Scientist: The target is the CheB-type methylesterase domain of protein-glutamate methylesterase/protein-glutamine glutaminase 2 from Pseudomonas fluorescens.

Target sequence: PAPKRKAYKLVAIGTSTGGPVALQRVLTQLPANFPAPIVLIQHMPAAFTKAFAERLDKLCRISVKEAEDGDILRPGLALLAPGGKQMMVDGRGAVKILPGDERLNYKPCVDITFGSAAKSYSDKVLAVVLTGMGADGREGARLLKQGGSAVWAQDEASCVIYGMPMAIVKANLADAVYSLDDIGRHLVE

Starting minibinder sequence: MKKFKARAYPLKEPGQYLLEVWDPEVERWIPFVVEALEEDDVDLDDLVKSEQIVAQETLLKVILR

Folding the sequences together gives this model.
Amino acid sequence: PAPKRKAYKLVAIGTSTGGPVALQRVLTQLPANFPAPIVLIQHMPAAFTKAFAERLDKLCRISVKEAEDGDILRPGLALLAPGGKQMMVDGRGAVKILPGDERLNYKPCVDITFGSAAKSYSDKVLAVVLTGMGADGREGARLLKQGGSAVWAQDEASCVIYGMPMAIVKANLADAVYSLDDIGRHLVE
Amino acid sequence: MKKFKARAYPLKEPGQYLLEVWDPEVERWIPFVVEALEEDDVDLDDLVKSEQIVAQETLLKVILR
């Protein structure tokens, strides 16, 4: 297949209900030499995210770990936001882990990570919003689009819960809408 | 050993459930869509009947398969 027209410096993926299976389907398709760092946000309790990252790491050719404060973004590595906390990307190629505002409905919150990516990575982000209840990710995606970055959404037919991707599509923020099984292939192409 | 409040609701597709796990950090039920398997250490129909305290490892096996 032809090379991608955009060279993204960061891939950010947000998920909720149905997300663990969806992330597994996407990430297991990526080659070990996938050329961009990845950040993952899955609505999940604090005690669960380390185990989830370890499971993905075993199944994937890329490396996956639960993010720790100061971890460096690098190609072939996916950093999973820790439950109970917030993950921001900074302008120095690392992540920051913060306790977050207690008024937030989610820890981790997709909008927080996407918004930080918009601030730090200009037009070099590909954001992907997968299955989930609610609309988390929409406002961060709006900021990413304003900065010139790309946003993809999972299609309705392949979603467990067509909420978060629907919010992206209804806000006219999606550059592409794909079936779950096609997203990994498009990331590689 | 950590344990969590969990409850479930059956979904339209046979054998599928909305499994909700209480997250004390945000004080919300976090929903997962799961399929019941005979080998699971928890009976999801029991969780439909009433919320229960379930071991972390048991929930992870159901959620992360």

Colleague: Nothing here is measured; every structure and every effect on binding is a model's prediction.

Scientist: Does mutating phenylalanine 4 to tryptophan, in the binder's first strand, make it stick better?

Colleague: Yes, predicted binding improves. Phe4 rests against the target's Ala47 and Phe48, and Trp4 keeps both while reaching Pro45. The larger ring probably covers this hydrophobic patch better, although binder Val21 loses contact with Phe48. This becomes the baseline.

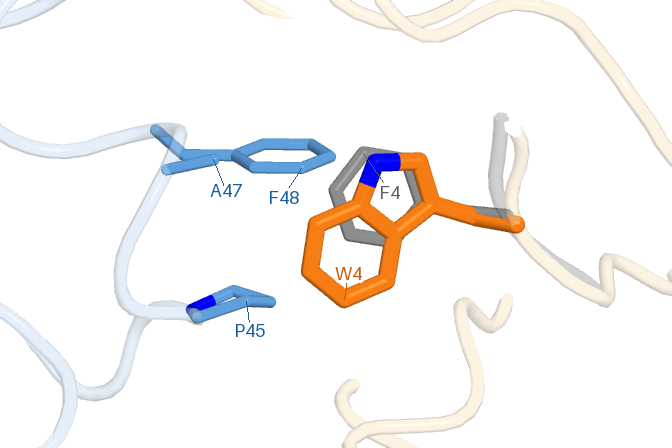
Phenylalanine 4 (gray) to tryptophan (orange), with target Pro45, Ala47 and Phe48 in blue. Throughout, dashed lines are the polar contacts of just the one model drawn; the text counts only contacts that most of the models share.

Scientist: What is the expected effect of leucine 18 to isoleucine, in the second strand?

Colleague: Essentially none, so the baseline stays. Leu18 lies against target Met133, whereas Ile18 only grazes target Thr17. Binder Val21 regains target Phe48, which may compensate.

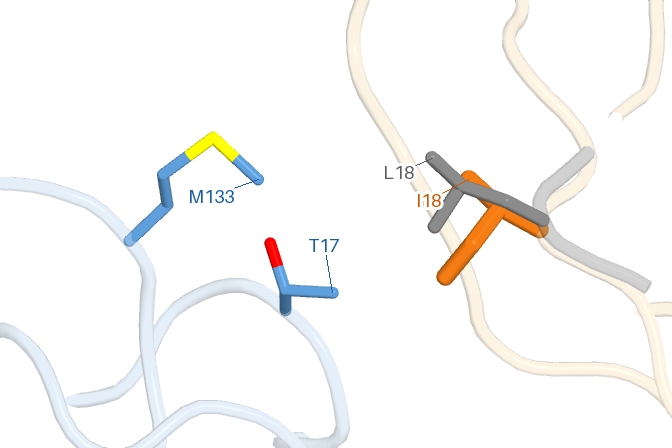
Leucine 18 to isoleucine, with target Thr17 and Met133.

Scientist: True or false: aspartate 23 to leucine, together with leucine 60 to isoleucine, costs some binding.

Colleague: True, the predicted loss is large, and both are dropped. In the baseline, Asp23 in the second strand touches target Pro45, and Leu60 in the second helix meets target Phe48 and Ala51. The variant has no reliable placement, and this step cannot separate the two mutations.

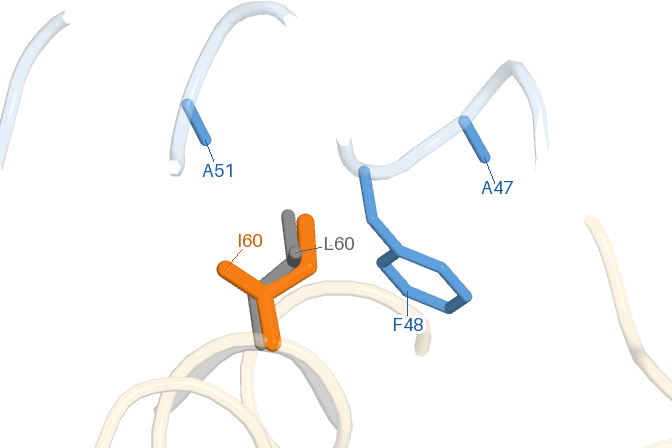
Leucine 60 to isoleucine, with target Ala47, Phe48 and Ala51.

Scientist: Does glutamate 25 to tryptophan, in a binder loop, do anything to binding?

Colleague: Yes, it weakens predicted binding, so Glu25 stays. The glutamate forms a salt bridge with target Lys107, while the uncharged ring finds no lasting partner. Binder Arg28 also loses a hydrogen bond to target Asn105. These lost polar contacts probably explain the decline.

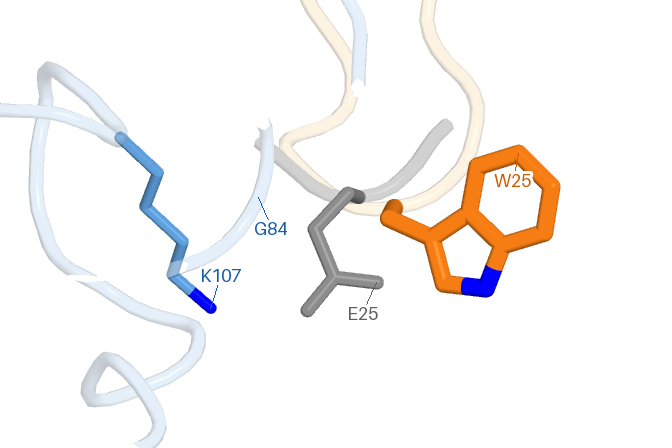
Glutamate 25 to tryptophan, with target Gly84 and Lys107.

Scientist: Does aspartate 23 to asparagine, alone, make the binder stick better?

Colleague: No, modelled binding is far worse, and Asp23 is retained. With Asn23, the model cannot settle on how the binder docks. The side chains are similar in size, so the charge or hydrogen-bonding pattern may matter; the contact with target Pro45 does not explain it.

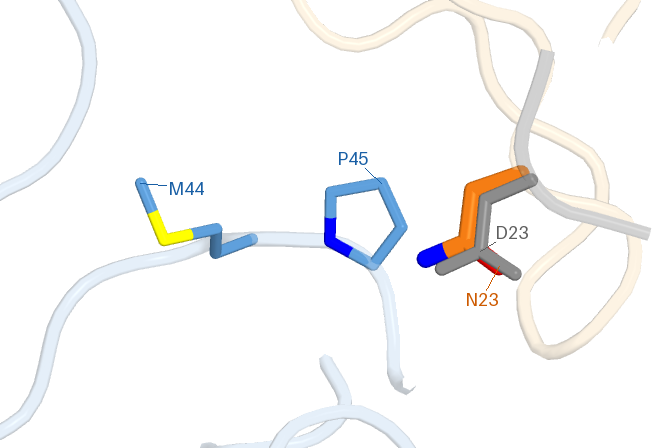
Aspartate 23 to asparagine, with target Met44 and Pro45.

Scientist: What should I expect from phenylalanine 32 to valine, in the third strand?

Colleague: Binding is expected to diminish sharply, so the baseline holds. Phe32 nestles against target Met44 and Pro45, while the valine variant has no dependable bound structure. Valine is probably too short to fill the ring's space.

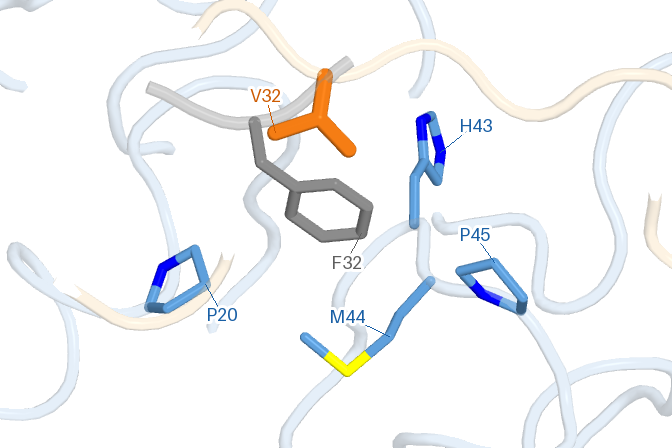
Phenylalanine 32 to valine, with target Pro20, His43, Met44 and Pro45.

Scientist: True or false: valine 26 to leucine, in the loop, costs some binding.

Colleague: False; predicted binding is about the same, and Val26 stays. Both residues touch target Tyr106 and Lys107, so the extra carbon seems to add little. Binder Asp23 loses its contact with target Pro45 at no apparent cost.

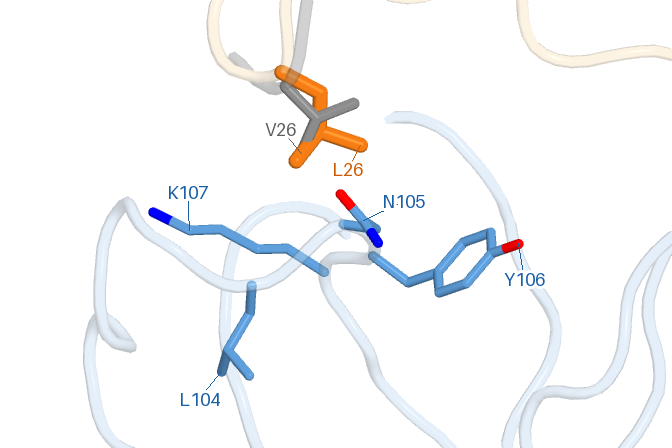
Valine 26 to leucine, with target Leu104, Asn105, Tyr106 and Lys107.

Scientist: Does pairing arginine 28 to histidine with proline 31 to glutamine, both in the third strand, do anything?

Colleague: Yes, it greatly weakens computed binding, and neither is kept. Arg28 hydrogen-bonds to target Asn105, including its backbone, and Pro31 sits against target Thr17 and Met133. The variant's placement is too uncertain to show new contacts, and either mutation could be responsible.

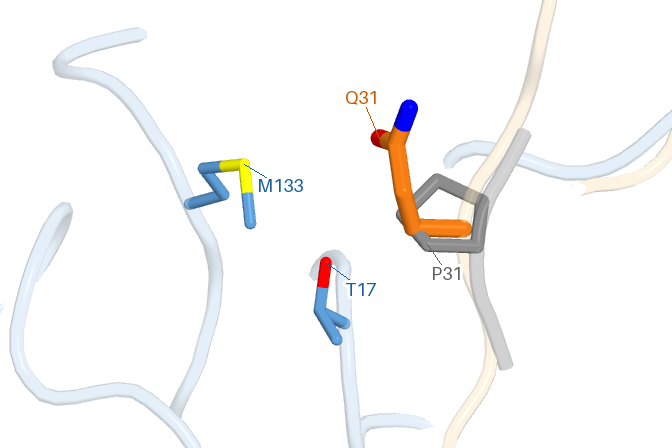
Proline 31 to glutamine, with target Thr17 and Met133.

Scientist: Does leucine 64 to lysine, in the second helix, improve the binder's grip?

Colleague: No, predicted binding is far worse, so Leu64 stays. Leucine lies against target Ala51 and Phe52, and its backbone hydrogen-bonds to target Arg55. With lysine, no convincing complex emerges, plausibly because burying a charge on that nonpolar surface is costly.

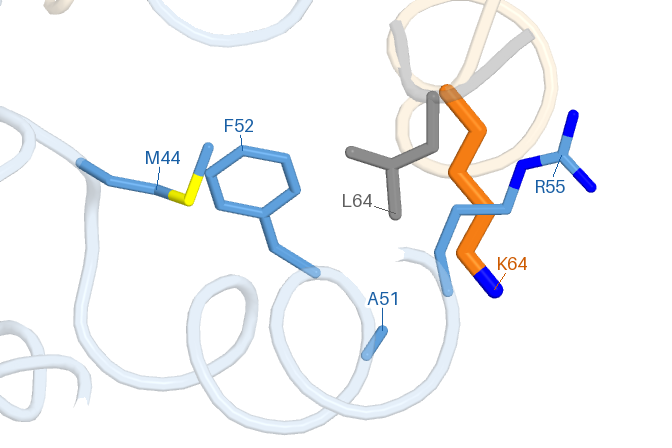
Leucine 64 to lysine, overlaid on the earlier design's pose, with target Met44, Ala51, Phe52 and Arg55.

Scientist: What is the expected effect of valine 26 to glutamine together with proline 31 to serine?

Colleague: They are expected to enhance binding, and both enter the baseline. Gln26 gives up target Tyr106 but still touches Lys107 and now hydrogen-bonds to its backbone, a role that suits an amide. Ser31 keeps target Thr17 and leaves Met133.

Elsewhere, binder Glu27 gains a salt bridge with target Arg103, and binder Gln56 meets target Phe48. Binder Arg28 trades packing and a hydrogen bond at target Asn105 for contact with Tyr106. Neither mutation can take the credit alone.

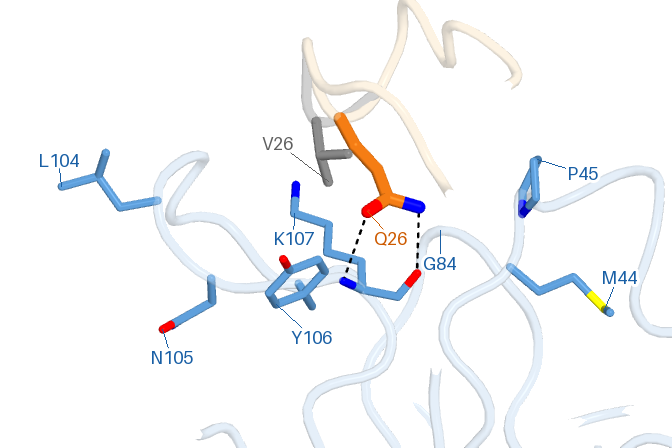
Valine 26 to glutamine, with target residues including Met44, Tyr106 and Lys107.

Scientist: True or false: leucine 18 to glutamine costs some binding.

Colleague: True, the model predicts a loss, so Leu18 remains. Leucine now only brushes target Thr17 and Met133, and glutamine brushes just Met133. The cost may be indirect: binder Gln26, Glu27 and Arg28 lose contacts with target Lys107, Arg103 and Tyr106, respectively. New contacts with target His43, Ala47 and Gly84 apparently do not compensate.

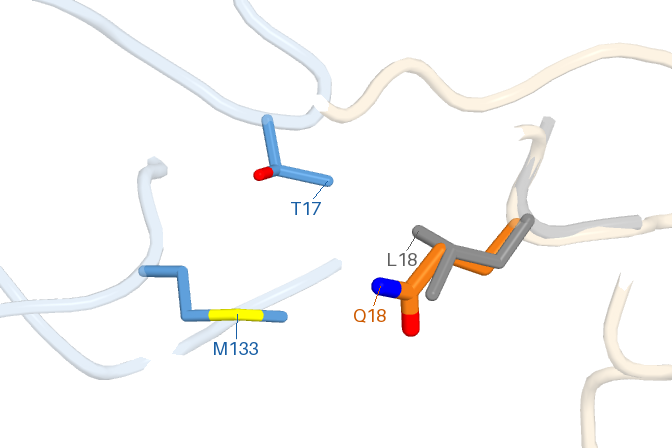
Leucine 18 to glutamine, with target Thr17 and Met133.

Scientist: Does alanine 55 to proline, just before the second helix, do anything at all?

Colleague: Yes, it strengthens predicted binding and joins the baseline. Neither residue makes lasting contact with the target, but binder Phe32 gains target Phe48, and binder Val33 gains target Thr17. Proline restricts the backbone and may help position those residues, though that is an inference.

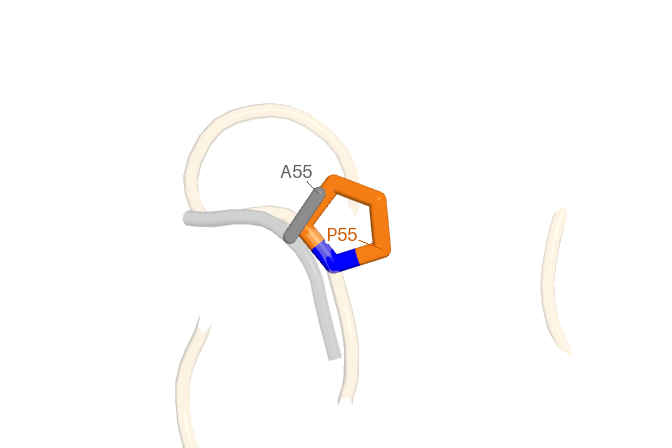
Alanine 55 to proline, with no target residue near enough to draw.

Scientist: Does arginine 28 to proline, combined with leucine 64 to phenylalanine, make the binder stick better?

Colleague: No, computed binding is far worse, and both are discarded. Arg28 hydrogen-bonds to the backbone of target Leu104 and leans on Tyr106, whereas Pro28 merely skims Asn105. Phe64 keeps target Phe52 and Arg55 but exchanges Ala51 for Met44 and Phe48.

The binder shifts: its Ile30 gains target Met44, but its Asp23 leaves Pro45 and its Gln26 leaves Lys107. Proline might distort the strand, or the ring might crowd the interface; this step cannot tell which.

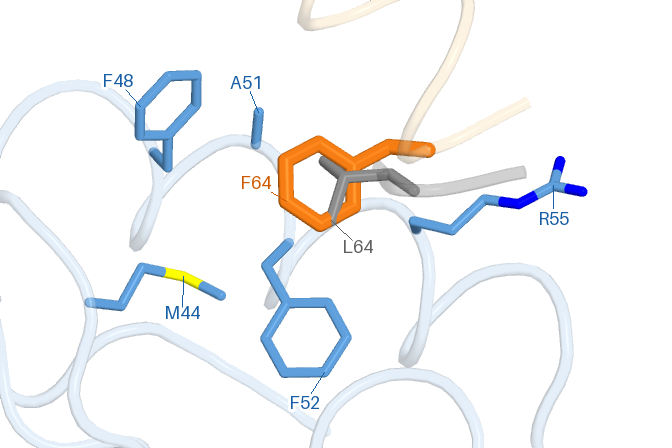
Leucine 64 to phenylalanine, with target Met44, Phe48, Ala51, Phe52 and Arg55.

Scientist: What should I expect from valine 48 to alanine, in the binder's first helix?

Colleague: No real effect is expected, and the baseline is unchanged. Neither side chain consistently touches the target, so trimming it presumably leaves the interface alone.

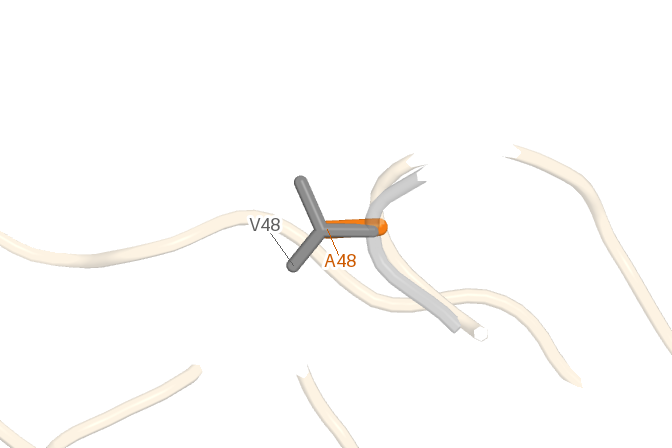
Valine 48 to alanine, with no target residue close enough to show.

Scientist: True or false: glutamine 26 to glutamate costs some binding.

Colleague: True, predicted binding falls, so Gln26 stays. In this baseline, glutamine hydrogen-bonds to the backbones of target Met44 and Lys107. Glu26 keeps the Lys107 contacts and touches Tyr106, but loses the Met44 bond, perhaps because a carboxylate cannot donate hydrogen bonds as an amide can. Among other rearrangements, binder Arg28 loses its bond to target Leu104.

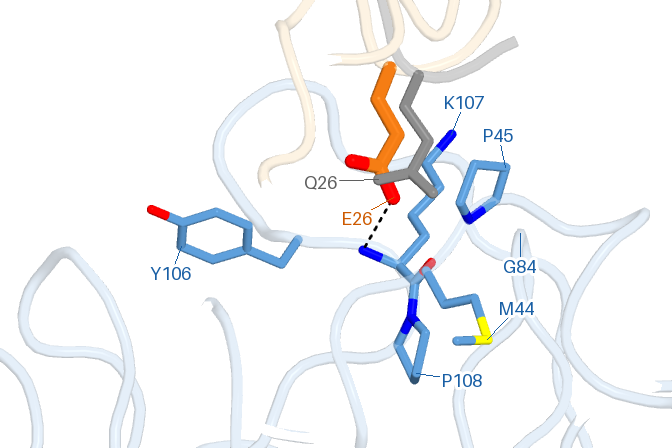
Glutamine 26 to glutamate, with target residues including Met44, Tyr106 and Lys107.

Scientist: Which design comes out best overall?

Colleague: The one carrying phenylalanine 4 to tryptophan, valine 26 to glutamine, proline 31 to serine and alanine 55 to proline. Its predicted binding is far better than the starting design's, and its interface is modelled with confidence.

Final sequence: MKKWKARAYPLKEPGQYLLEVWDPEQERWISFVVEALEEDDVDLDDLVKSEQIVPQETLLKVILR

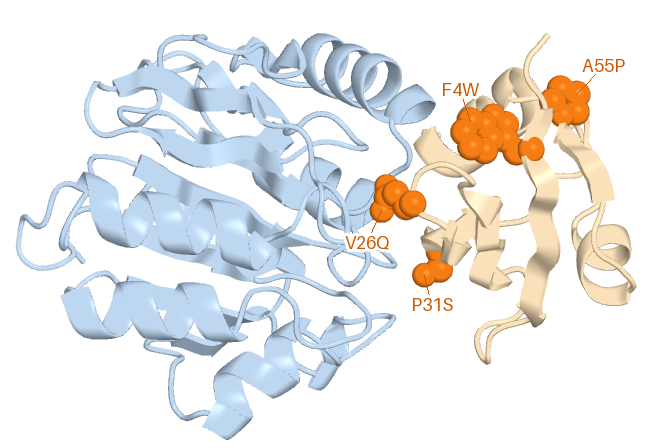
The final complex, with the target in pale blue, the binder in pale orange and the mutated side chains as orange spheres.

Scientist: What does this target want from a binder?

Colleague: The predictions favor hydrophobic cover over the target's Met44, Pro45, Ala47, Phe48, Ala51 and Phe52. The binder supplies it with large aromatics at positions 4 and 32, and aliphatic side chains at 59, 60, 63 and 64.

Along the target's loops, they favor polar partners: binder Gln26 for the Met44 and Lys107 backbones, Glu27 for Arg103, Arg28 for the Leu104 backbone, and Ser31 for Thr17. Of these, only Gln26 is supported by a single-mutation comparison. They also favor keeping binder Asp23, Glu25 and a nonpolar residue at 18, with proline at 55 apparently helping indirectly.

They argue against shrinking binder Phe32 to valine, putting lysine at 64, replacing Asp23, swapping Glu25 for a bulky ring, or turning the amide at 26 into an acid.